Client: How does the starting design sit on its target? The binder is a 63-residue minibinder, and the target is a lithostathine-1-beta-like protein from Saccostrea cucullata.

Target: MQTKLLFSIGIVFGLSTLTNSKKVCEAGWVPYGDYCYYFSKAIRTFNDAVPSCYGVSAVLVEPNTIAEERWMLLQSVVRGIKNIWIGVTDLLENHTFVYISNGNNVQEAYNNWDKGQPDPGNTEHCVALADEYKGWHDYSCGQKFHFVCKKPKN

Starting design: MLTRAEKRKLIRALRKALRLALEEYRIDPEYRPRIGSIIKSIAADIKRLREELADDGDDDDDD

This is the structural model for those sequences.
Amino acid sequence: MQTKLLFSIGIVFGLSTLTNSKKVCEAGWVPYGDYCYYFSKAIRTFNDAVPSCYGVSAVLVEPNTIAEERWMLLQSVVRGIKNIWIGVTDLLENHTFVYISNGNNVQEAYNNWDKGQPDPGNTEHCVALADEYKGWHDYSCGQKFHFVCKKPKN
Amino acid sequence: MLTRAEKRKLIRALRKALRLALEEYRIDPEYRPRIGSIIKSIAADIKRLREELADDGDDDDDD
Repeated sequence: MQTKLLFSIGIVFGLSTLTNSKKVCEAGWVPYGDYCYYFSKAIRTFNDAVPSCYGVSAVLVEPNTIAEERWMLLQSVVRGIKNIWIGVTDLLENHTFVYISNGNNVQEAYNNWDKGQPDPGNTEHCVALADEYKGWHDYSCGQKFHFVCKKPKN
Repeated sequence: MLTRAEKRKLIRALRKALRLALEEYRIDPEYRPRIGSIIKSIAADIKRLREELADDGDDDDDD
């Protein structure tokens, strides 16, 4: 048994416990406010993005403020990402967009629809962010976009 | 409807995002035009919120 390895492991563990008073994010997740964000490497349909986030103990992101939304767009752009799914859809009732986590109508909560959005047609039921627009656009749910998972800091 | 305190908190958050975007604009030549567009959007958001605070008839010296 190598004493240096045990001592090194113990020191690293002790330093980690000394800093545990501050909430952090696991490797590969980006901190913002009280939350951790994962910017996906893969592109998926909306219906595949939602369970992908649940599979890592997170949810498909639901932006709460314009500041969070602008920060997410910046993080997406510097990663070469053009579109990111967010947790907003009207699949349950056409033209009634809700947050998937709680079923709340976005018209009665934070929203940032771009001018003329959502599209009045009947084929675009899912919502994504793109830096080319000033706000939310709806898209066909079968499109494959990157997505962002969000979970509280430990 | 956002309170005055919530608007001020949001402006502070937007200024942090703006500082990050300005730094990325300076060092990232590949995405500079798209980062520049985000900078303009953040600046417009801050301006709008400051105008809303001024329109509320605030006499407080919260500068």

Consultant: Two binder helices lie against the target helix spanning I66 to R79. The first rests L10 and L14 on target I66 and A67, and A21 and E24 on L74. Y31, in the connecting loop, covers V77, V78 and G80. The second lays I35, I38, S41 and I42 along the target helix, with salt bridges from R34 to target D131 and from D45 to target R70. All structures and binding effects here come from computation rather than measurement.

Client: One candidate has L20→A and R34→G. Binder L20 grazes target W71 and L74, while R34 lies against V77, pairs with D131 and hydrogen-bonds to the I81 backbone. Do you estimate that this improves, impairs or maintains binding?

Consultant: It likely impairs it greatly, and no reliable pose emerges. Glycine cannot replace arginine's side-chain contacts and may loosen the second helix, though L20→A could contribute.

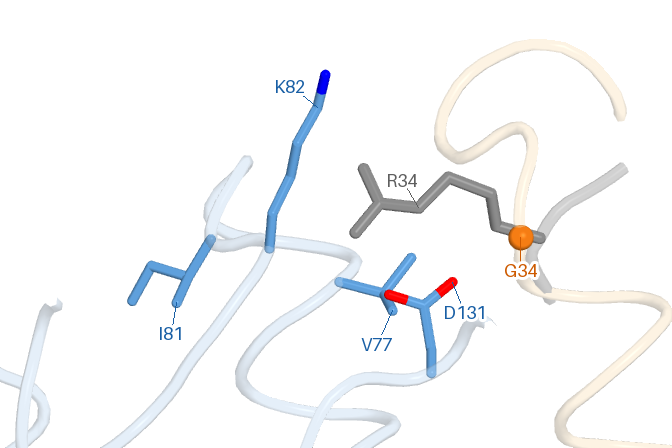
R34→G overlaid on the earlier pose near target V77, I81 and D131, with the old side chain gray, the new one orange and target residues blue. Dashes in these pictures mark polar contacts in a single prediction; the text follows the consensus of the predictions, so the two can differ.

Client: Do A21→V and R34→A weaken or strengthen binding? A21, on the first helix, touches target L74, and R34 links V77, I81 and D131.

Consultant: They weaken it sharply in the prediction, leaving the placement uncertain. Alanine suits a helix but cannot form a salt bridge, and valine may crowd L74.

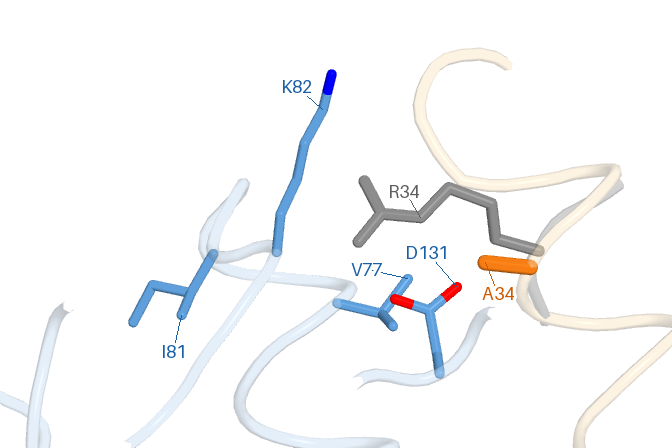
R34→A overlaid on the earlier pose, beside target V77, I81 and D131.

Client: E24 rests on target L74 and V78. Is binding lower or higher after E24→L, with R34→I replacing the arginine at D131?

Consultant: Much lower, as modelled, and the binder shifts. L24 now meets target A67 and W71, while I34 only brushes L15 and T19. Losing arginine's polar contacts may let the binder slide.

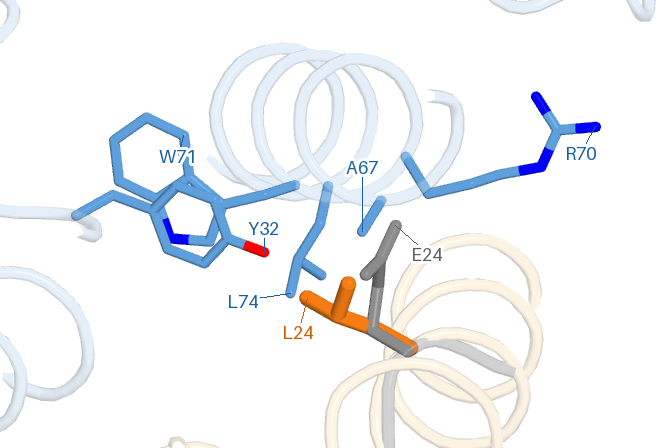
E24→L near target A67, W71 and L74, with the old binder overlaid on the new pose.

Client: What is your estimate for A21→R with D45→E? A21 contacts target L74, and D45, on the second helix, pairs with R70.

Consultant: Binding is likely much impaired, with no dependable pose. Arginine may be too big beside L74. Glutamate keeps the charge, but its extra length could misalign the salt bridge.

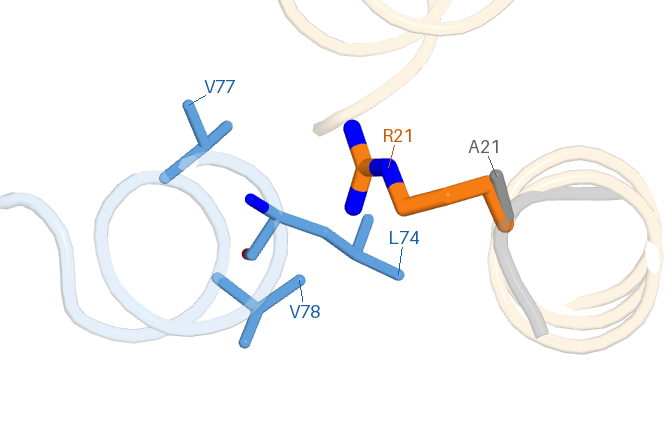
A21→R overlaid on the earlier pose, near target L74, V77 and V78.

Client: Do R34→H and S37→A weaken or strengthen binding? R34 pairs with target D131, which S37 only skims.

Consultant: They are predicted to weaken it severely, and the binder finds no clear position. Histidine is shorter than arginine and mostly neutral, so it probably cannot hold both D131 and the I81 backbone.

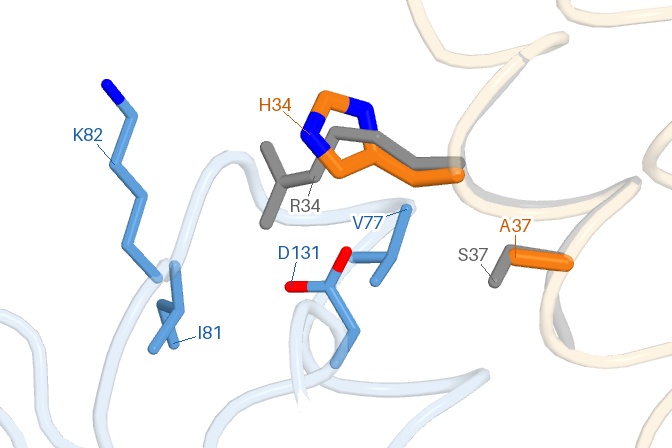
R34→H and S37→A overlaid on the earlier pose, near target V77, I81 and D131.

Client: Is binding lower or higher after E24→Y and I27→E? Both are on the first helix, E24 against target L74 and V78, and I27 without a steady contact.

Consultant: Far higher, by prediction, so this becomes the working design. Y24 keeps both contacts and hydrogen-bonds to target Q75, and binder L20 settles onto L74. E27 only grazes K4. An aromatic ring plausibly suits this nonpolar patch better than a carboxylate, though the mutations are not tested separately.

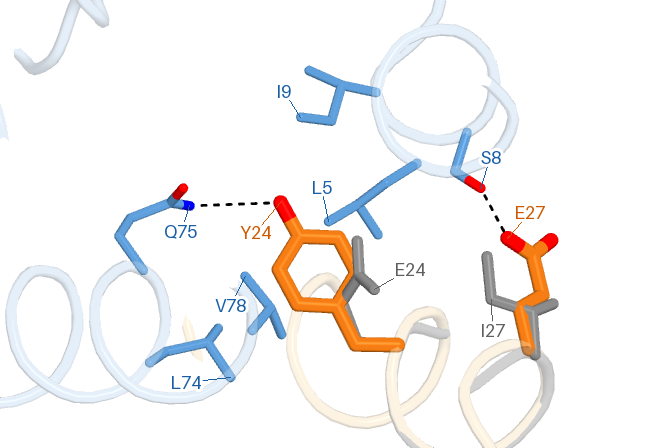
E24→Y and I27→E near target L74, Q75 and V78, with the old binder overlaid on the new pose.

Client: On that background, estimate the effect of S41→L and E51→D. In the second helix, S41 touches target R70, and E51 has no lasting contact.

Consultant: Binding likely improves, and both mutations join the working design. L41 lies against target R70 and K134, binder L10 picks up T65, and D51 stays clear. Leucine may help by covering the hydrocarbon stems of those two basic side chains.

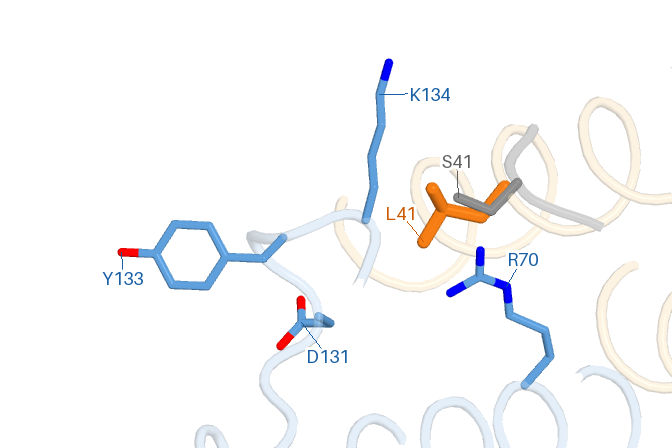
S41→L beside target R70, Y133 and K134.

Client: Do A21→K and Y31→L weaken or strengthen binding? A21 faces target L74, and loop residue Y31 covers V77, V78 and G80.

Consultant: The prediction is a large weakening, with no trustworthy pose. Like valine and arginine, lysine may overfill position 21, while leucine lacks tyrosine's broad ring.

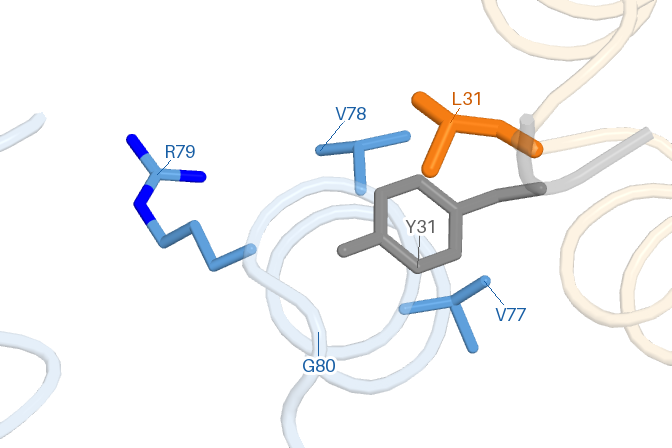
Y31→L overlaid on the earlier pose, near target V77, V78 and G80.

Client: Is binding lower or higher after D28→E and D45→N? Loop residue D28 brushes target V78, and D45 pairs with R70.

Consultant: Predicted binding is much lower, and the pose is unresolved. Asparagine has aspartate's size without its charge, so the lost salt bridge is a reasonable suspect.

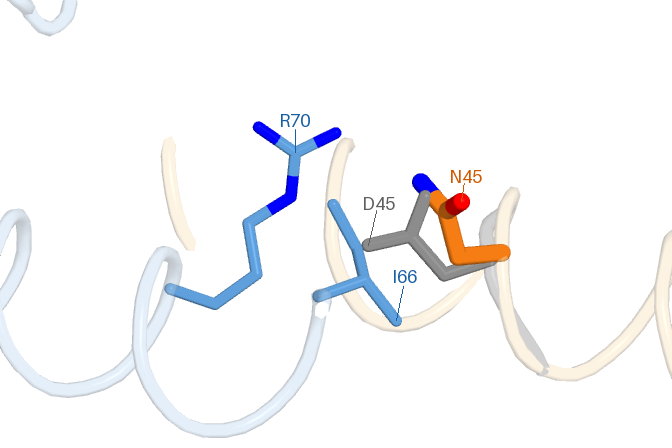
D45→N overlaid on the earlier pose, near target I66 and R70.

Client: What do you estimate for R34→L with L41→H? R34 engages target V77, I81 and D131, and L41 lies on R70 and K134.

Consultant: They likely impair binding heavily, with no convincing placement. Leucine cannot make arginine's polar bonds, and histidine may fit poorly between two basic residues.

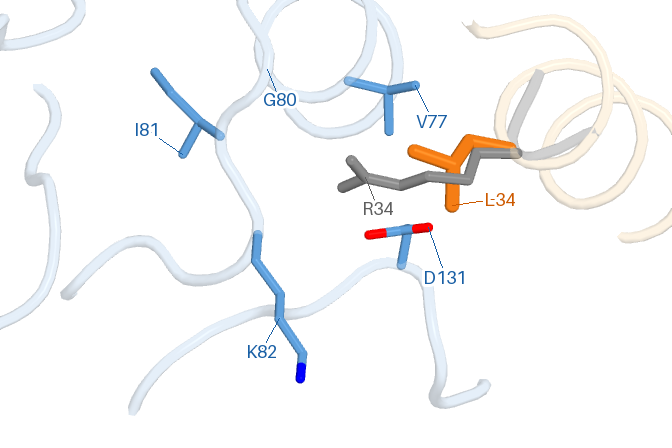
R34→L overlaid on the earlier pose, beside target V77, I81 and D131.

Client: Do L10→F and R34→Y weaken or strengthen binding? L10, early in the first helix, touches target T65 and I66, and R34 still pairs with D131.

Consultant: Modelled binding weakens greatly, and no firm pose appears. Tyrosine can donate a hydrogen bond but offers D131 no positive charge. Phenylalanine's share is unclear.

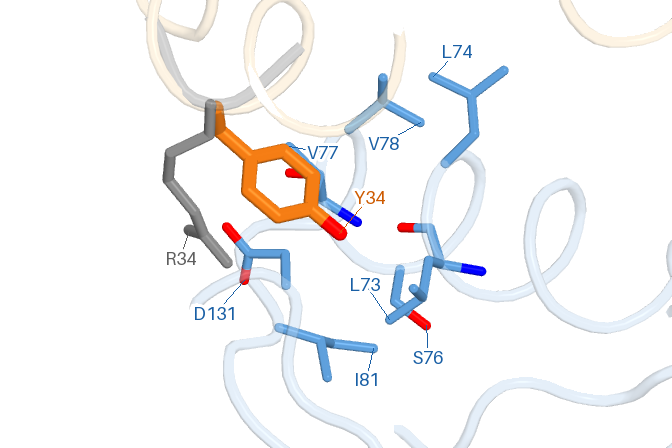
R34→Y overlaid on the earlier pose, near target V77, I81 and D131.

Client: A13, on the first helix, just reaches target A67. Is binding lower or higher after A13→K, with R34→L opposite V77 and D131?

Consultant: Far lower in the prediction, without a credible pose. Both R34→L candidates fare badly with different partners, which points toward the missing arginine.

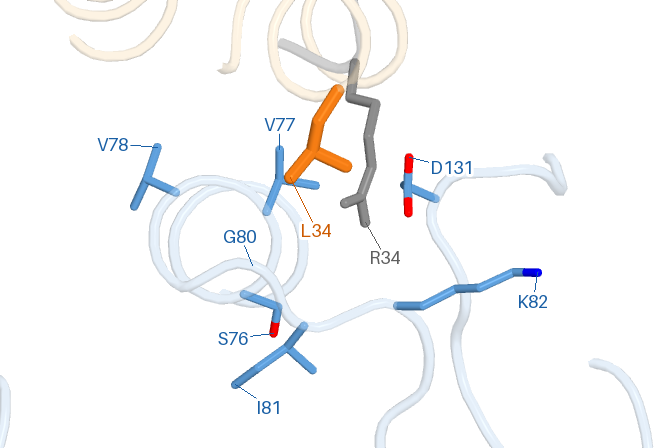
R34→L overlaid on the earlier pose, near target V77, G80, I81 and D131.

Client: Estimate the effect of R34→P and L41→S, replacing the residues at target D131 and at R70 and K134, respectively.

Consultant: Binding is likely much impaired, and the placement is uncertain. Proline removes the salt bridge and may distort the second helix. Serine need not be responsible, since the starting design has it.

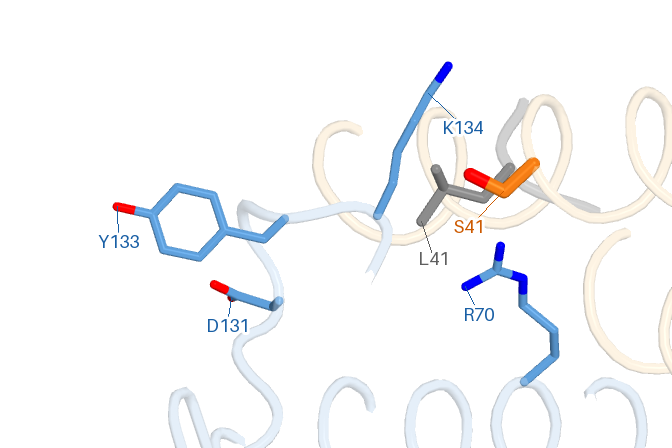
L41→S beside target R70, Y133 and K134.

Client: Do E23→V and R34→A weaken or strengthen binding? E23, on the first helix, has no steady contact, whereas R34 meets target V77, I81 and D131.

Consultant: They markedly weaken predicted binding, although a pose survives. V23 stays off the target, and A34 still touches V77 but loses both polar bonds. That is the clearest hint that those bonds matter.

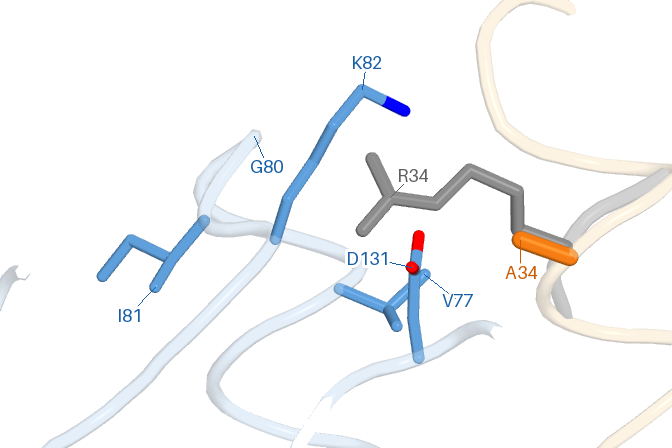
R34→A beside target V77, I81 and D131.

Client: Is binding lower or higher after A17→V and S37→R? A17, on the first helix, grazes target L74, and S37, on the second, now has no steady contact.

Consultant: Higher, as computed, and the working design takes both. V17 nestles against target R70 and W71, and R37 forms another salt bridge to D131. Filling a nonpolar gap and adding a complementary charge could each help.

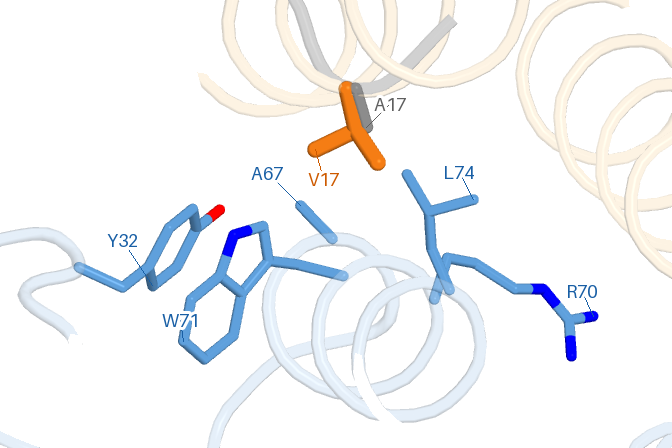
A17→V near target R70, W71 and L74.

Client: What is your estimate for I35→T and D45→Y? I35, on the second helix, rests on target L74 and V78, and D45 pairs with R70.

Consultant: They likely impair binding severely, leaving no reliable pose. Threonine puts a hydroxyl against a nonpolar patch and tyrosine removes the charge facing R70, so either could be responsible.

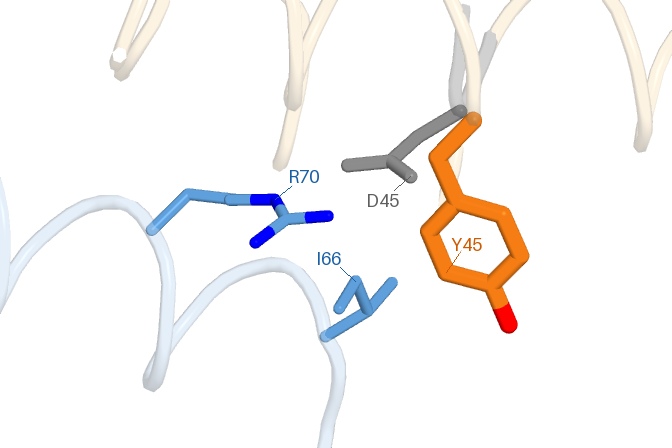
D45→Y overlaid on the earlier pose, near target I66 and R70.

Client: Do L10→E and L41→S weaken or strengthen binding? L10 touches target T65 and I66, and L41 touches R70 and K134.

Consultant: Neither; predicted binding is about steady, and the working design stays unchanged. E10 hydrogen-bonds to the backbone of target I66 and A67, while S41 keeps only R70. Binder D45 gains I66, and I35 loses V78. Glutamate may cap the start of the target helix, offsetting the lost packing.

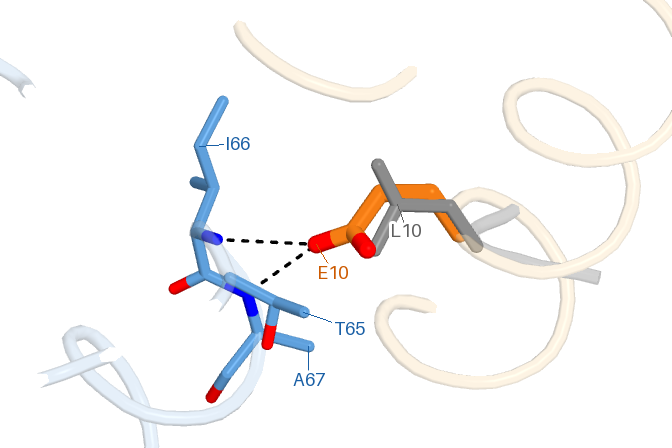
L10→E beside target T65, I66 and A67.

Client: Is binding lower or higher after A13→I and D45→E? A13 lightly touches target Y32 and A67, and D45 pairs with R70.

Consultant: Much lower, by prediction, with no settled pose. Isoleucine may crowd position 13. Both D45→E candidates do poorly, suggesting that length matters at R70 as well as charge.

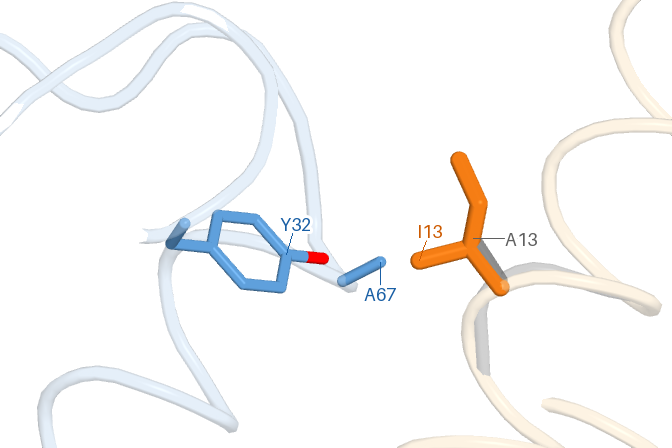
A13→I overlaid on the earlier pose, near target Y32 and A67.

Client: Which design comes out best overall?

Consultant: The one carrying A17→V, E24→Y, I27→E, S37→R, S41→L and E51→D. Its predicted binding is far better than the starting design's, and its interface is modelled with confidence.

Final design: MLTRAEKRKLIRALRKVLRLALEYYREDPEYRPRIGRIIKLIAADIKRLRDELADDGDDDDDD

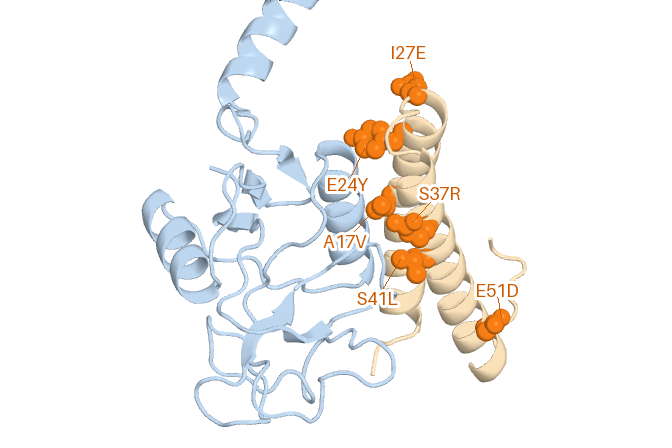
The final complex, with the target pale blue, the binder pale orange and side chains that differ from the start as orange spheres.

Client: So what does this target want from a binder?

Consultant: The predictions favor nonpolar cover along the target helix, with matching charges beside it. Binder L14, V17, L20, A21, Y31, I35, I38 and I42 supply that cover. Tyrosine at 24 fits over target L74 and V78 while reaching Q75, and leucine at 41 spans R70 and K134. For the charges, they favor arginine at 34 for target D131 and the I81 backbone, another arginine at 37, and aspartate at 45 for R70. Positions 10 and 41 look more flexible, since glutamate and serine are tolerated there together.

They disfavor replacing R34 or D45, even with a similar residue, and enlarging A13 or A21. A smaller residue at 31 or a polar one at 35 also looks risky, on thinner evidence. Every candidate carries two mutations, so each single-position preference remains an inference.